# Antibody Fv variants against a DUF86 domain-containing protein

The target is a DUF86 domain-containing protein from *Advenella*: MNPNRQPLQHYLAQILEAIKRLQTHTGNISEINFLSNIPAQDSSLHELANIAQSCRALCQFYELYAKANPQIPFQAMARFDQLPDGEKNPEILDLEAMDLWEIIKVDLPRFQQQVTQAQTVLKQKKS

Starting Fv, with heavy and light chains each numbered sequentially: VH: EVQLVESGAEVKKPGSSVKVSCKASGYTSRNRKIHWVRQAPGQGLEWMGGIYFLFGRAYYAQKFQGRVTITADESTSTAYMELSSLRSEDTAVYYCARFPYYSDVDGGVWGQGTTVTVSS VL: QSALTQPASVSGSLGQSVTISCTGTSSNIGGFNAVSWYQQHPGKAPNLMIYENIRASGVSNRFSGSKSGNTASLTISGLQAEDEADYYCSSRADIVIWVFGGGTKLTVL

All structures and binding effects here are computed predictions, not experimental measurements.

## Heavy CDR-H1 and CDR-H3

In trial 1, heavy R30I+Y102P ranks higher than the starting design and becomes the incumbent, the design on which further edits are made. Heavy R30 forms a salt bridge with target E91 but also lies against the like-charged target R79, whereas I30 has no persistent contact in this model. Heavy P102 grazes target E96, replacing a tyrosine with no stable partner. Relief of charge repulsion and a stiffer CDR-H3 are both plausible causes, but the paired edits cannot be separated.

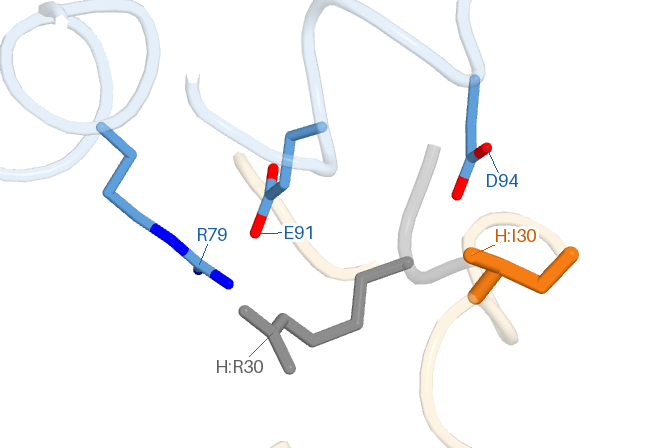
Heavy R30I with target R79, E91 and D94; close-ups show the old side chain in gray, the new one in orange and target residues in blue. Only one of the repeated predictions is pictured each time, with dashes for its possible hydrogen bonds; a bond that most other predictions lack is treated as absent in the text.

Trial 2, heavy K33A, is predicted to bind far more weakly. The lysine forms salt bridges with target D99 and E102, and alanine reaches neither. Heavy R57 also loses its bridge to target D107. New packing elsewhere apparently cannot make up for leaving these acids without their positive partners.

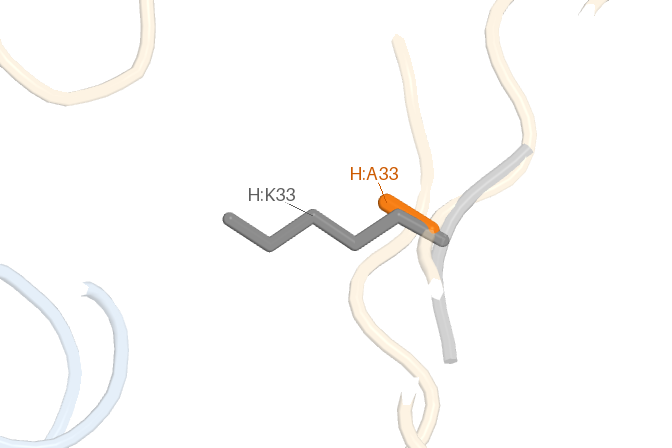
Heavy K33A, with the old binder superimposed on the new pose and no target residue near enough to draw.

## Light CDR-L3 and heavy CDR-H2

Light I95S comes out far behind in the prediction in trial 3. The isoleucine rests against target E102 and K105, whose side chains offer nonpolar carbon beneath their charged tips. A small, polar serine probably cannot cover that surface, although the variant's placement on the target is too uncertain to assign new contacts.

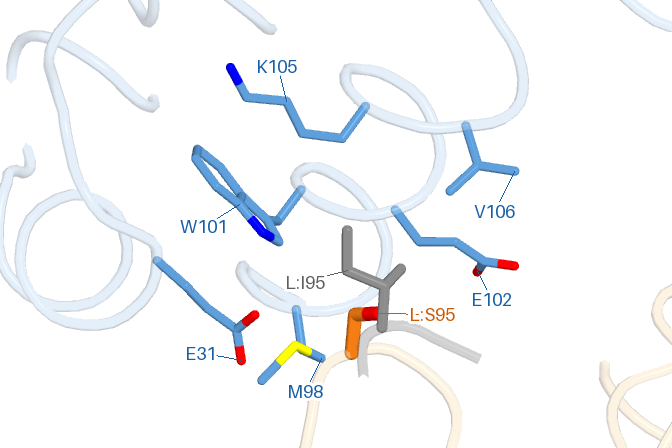
Light I95S with target E31, M98, W101, E102, K105 and V106.

With heavy R57E in trial 4, computed binding goes down. The arginine pairs with target E102 and D107 while sitting near the positive target R110. Glutamate gives up both pairings for a salt bridge to R110, which suggests that matching the acids matters more here than matching their basic neighbor.

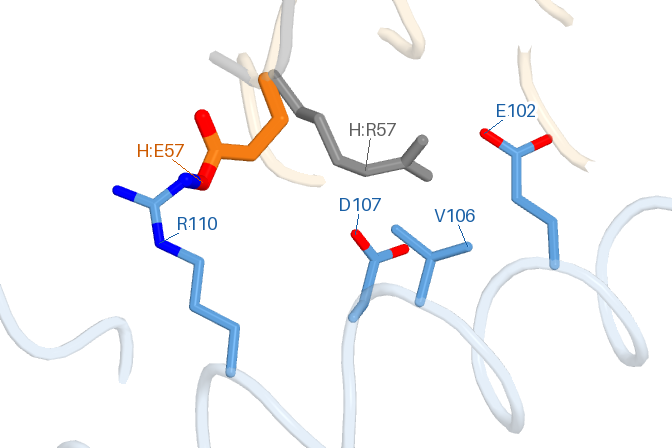
Heavy R57E among target E102, V106, D107 and R110.

## Light CDR-L1

Trial 5, light G31E, ranks lower. Glycine and glutamate alike only brush target I32, so the contacts do not explain the decline.

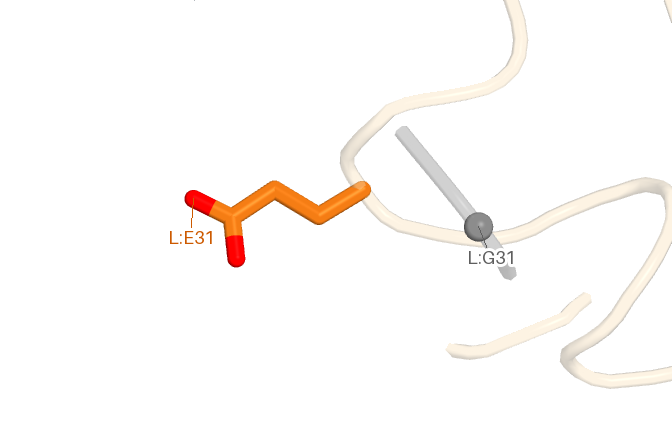
Light G31E, with the old binder overlaid on the new pose and no target residue within drawing range.

Light G31V, in trial 6, leaves computed binding about level, and the incumbent stays. Valine remains at the fringe of target I32, while the neighboring light F32 shifts from target I32 to target E31. The position seems to have room for a side chain without gaining from this one.

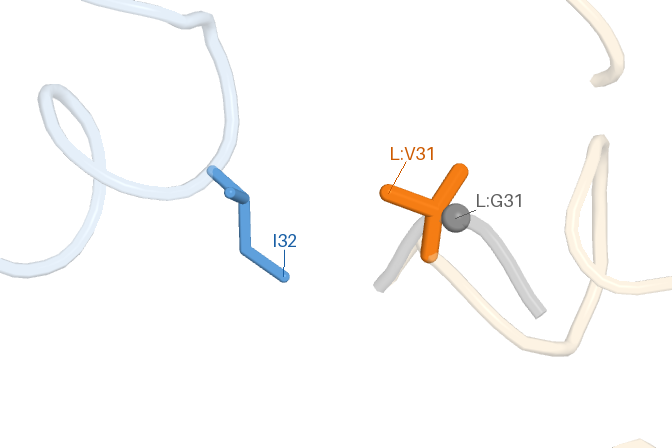
Light G31V beside target I32.

## Heavy CDR-H3 and light CDR-L3

In trial 7, heavy Y101K is predicted to bind more tightly and joins the incumbent. The tyrosine lies against target E96 and D99 and hydrogen-bonds to D99. Lysine keeps the contact with E96 and reaches target D94, forming both a salt bridge and a hydrogen bond to its backbone. A flexible, positive side chain appears to suit this acidic loop better than a neutral ring.

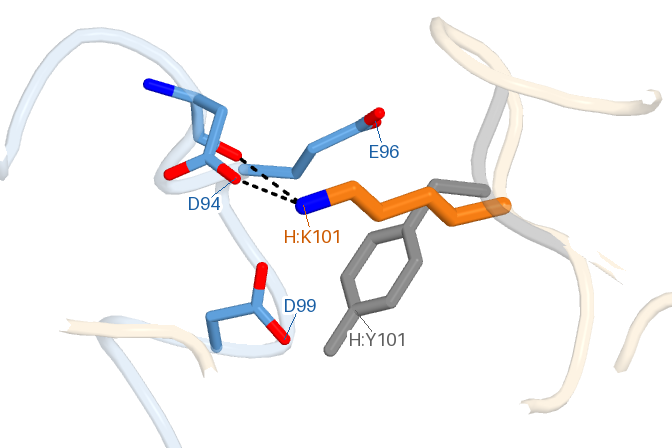
Heavy Y101K with target D94, E96 and D99.

Computed binding goes down sharply with light V96H in trial 8. Valine sits against target E102, whereas histidine contacts target V106 instead. Heavy Y52 also loses its packing with target I103, and heavy F55 with target F80. The larger ring may therefore disturb the hydrophobic fit of CDR-H2.

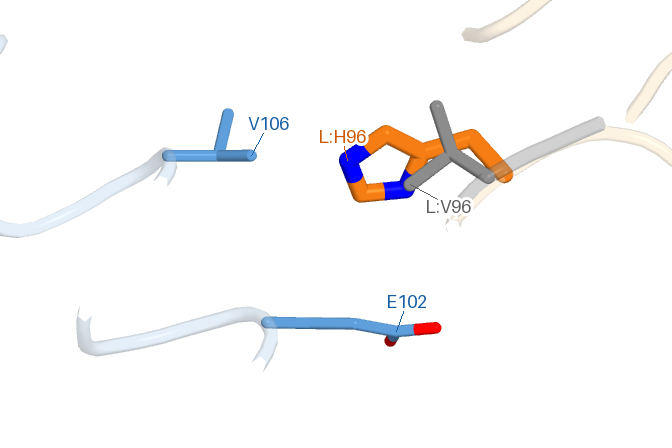
Light V96H near target E102 and V106.

## The heavy-chain loops

Heavy T28I comes out ahead in the prediction in trial 9 and is carried forward. Threonine has no lasting contact, and isoleucine only skims target E91 and I92. A little added nonpolar surface at the rim may help, but such marginal contacts do not establish the cause.

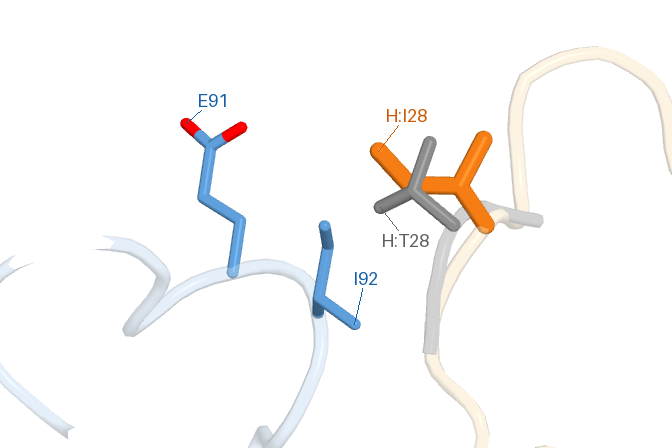
Heavy T28I beside target E91 and I92.

Trial 10, heavy K101Y+S103K, ranks much lower. Restoring tyrosine removes the salt bridges that heavy K101 makes with target D94 and D99 in the incumbent, leaving packing and a hydrogen bond to D99. Heavy K103 keeps the backbone hydrogen bond to target E96 but lacks the one made by the serine hydroxyl. Trial 7 suggests that the reversion accounts for some of the loss; the share due to S103K is unresolved.

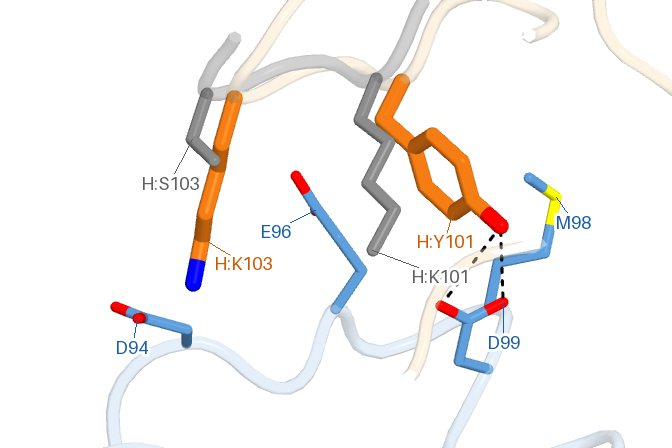
Heavy K101Y+S103K with target D94, E96, M98 and D99.

In trial 11, heavy I30W is predicted to bind much more weakly. By this stage, heavy I30 nestles against target R79, F80 and L93, and its backbone hydrogen-bonds to that of target I92. Tryptophan still meets R79 and F80 and adds a hydrogen bond to target E91, but loses L93 and the backbone pairing. The adjacent heavy N31 also separates from target D99. The bulky indole probably keeps the loop from seating closely.

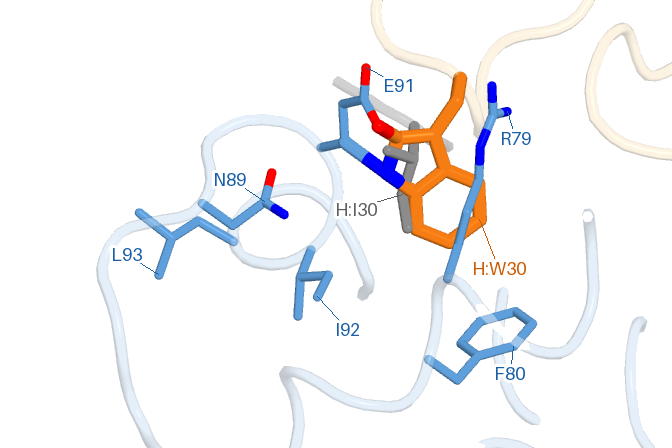
Heavy I30W among target R79, F80, N89, E91, I92 and L93.

Heavy K33G falls far behind in the prediction in trial 12. Like alanine, glycine forfeits the salt bridges to target D99 and E102. Light R92 picks up D99, but heavy R98 loses its bridge to target D94. Both edits at heavy position 33 point to a need for a long, positive side chain.

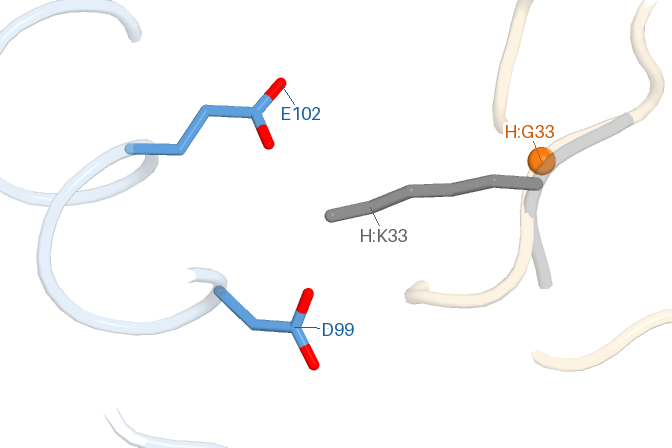
Heavy K33G with target D99 and E102.

For heavy I30T+Y52N, trial 13, computed binding goes down steeply. Threonine contacts target D94 in place of the R79, F80 and L93 patch that isoleucine occupies. Asparagine gives up the tyrosine's packing against target I103 and scarcely reaches target E102, while heavy K33 loses its bridge to target D99. Both edits replace nonpolar packing with a small polar group, and neither can be held responsible alone.

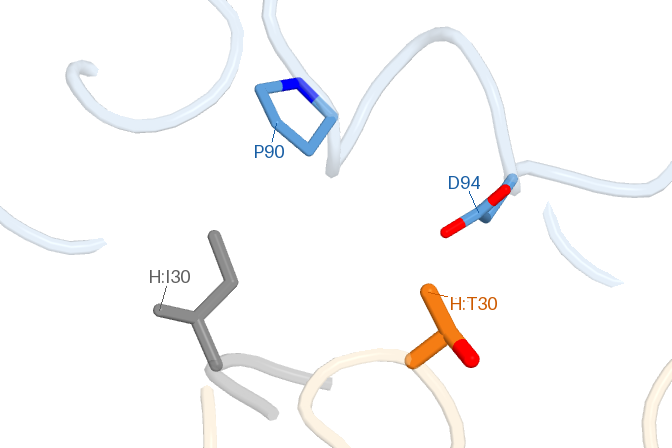
Heavy I30T with target P90 and D94, the old binder superimposed on the new pose.

Heavy R57H+K101G ranks far lower in trial 14. Histidine lies against target R110 and hydrogen-bonds to it, but lacks the arginine's bridges to target E102 and D107. Glycine abandons the lysine's bridges to target D94 and D99, leaving only glancing contact with target E96 and M98. Removing positive charge from two acidic sites is the likely cost, though this trial does not apportion it.

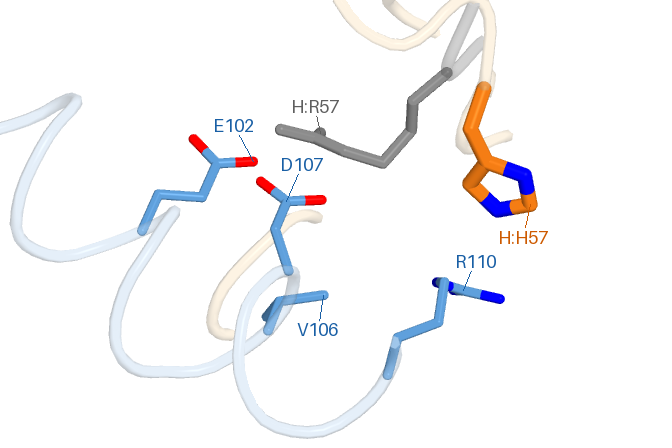
Heavy R57H among target E102, V106, D107 and R110.

## Light CDR-L3 and heavy CDR-H3

Trial 15, light I95W, is predicted to bind far more weakly. In the incumbent, isoleucine fits against target W101, E102 and K105. Tryptophan keeps W101 and reaches target E31, but leaves E102 and K105. Together with the serine variant, this suggests that the site prefers a nonpolar side chain of moderate size.

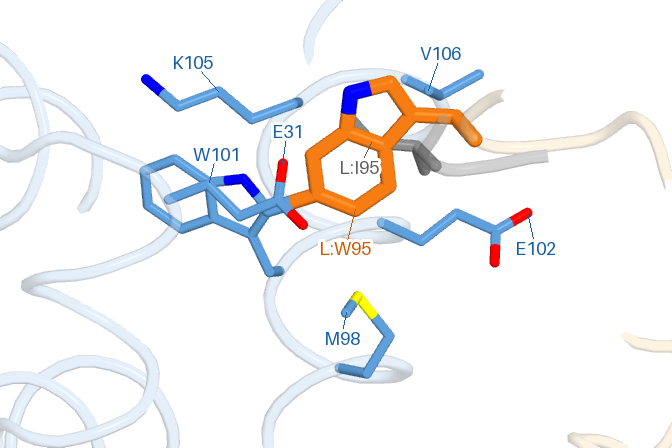
Light I95W with target E31, M98, W101, E102, K105 and V106.

In trial 16, heavy S103G comes out well behind in the prediction. Serine hydrogen-bonds to target E96 through both its backbone and its hydroxyl, whereas glycine hardly meets that residue. Heavy I30 also loses target F80, and heavy N31 loses target D99. The missing hydroxyl and a more flexible loop may both contribute to the large drop.

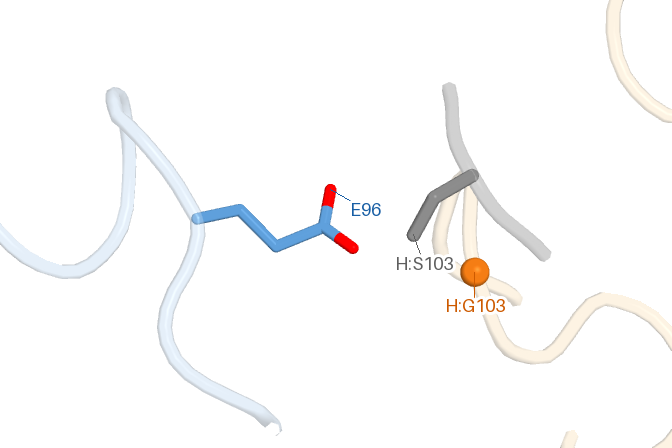
Heavy S103G beside target E96.

## The whole interface

The best design overall carries heavy T28I+R30I+Y101K+Y102P with an unchanged light chain. It ranks far higher than the starting design, and its interface is modelled with confidence.

Its sequence is: VH: EVQLVESGAEVKKPGSSVKVSCKASGYISINRKIHWVRQAPGQGLEWMGGIYFLFGRAYYAQKFQGRVTITADESTSTAYMELSSLRSEDTAVYYCARFPKPSDVDGGVWGQGTTVTVSS VL: QSALTQPASVSGSLGQSVTISCTGTSSNIGGFNAVSWYQQHPGKAPNLMIYENIRASGVSNRFSGSKSGNTASLTISGLQAEDEADYYCSSRADIVIWVFGGGTKLTVL

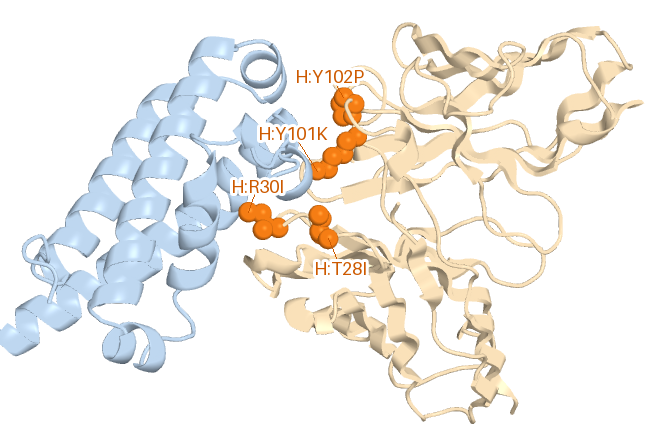
The whole final complex, with the target in pale blue, the binder in pale orange and side chains that differ from the start as orange spheres.

The predictions favor long, positive side chains facing the target's acids: heavy K33 at target D99 and E102, heavy R57 at target E102 and D107, and heavy K101 at target D94 and D99. At target E96, they favor the small hydrogen-bond donor heavy S103.

For packing, they favor branched aliphatic residues: heavy I30 against target R79, F80 and L93, light I95 against target W101, E102 and K105, and light V96 against target E102. Isoleucine is also preferred to threonine at heavy position 28, on the rim. Heavy Y52, L54 and F55 cover the target's nonpolar A76, M77, F80 and I103, although no trial isolates their contributions.

The edits to avoid, according to the predictions, are those that remove or reverse the paired positive charges, drop the hydroxyl at heavy position 103, or replace the closely fitted aliphatic side chains with bulky rings or small polar groups.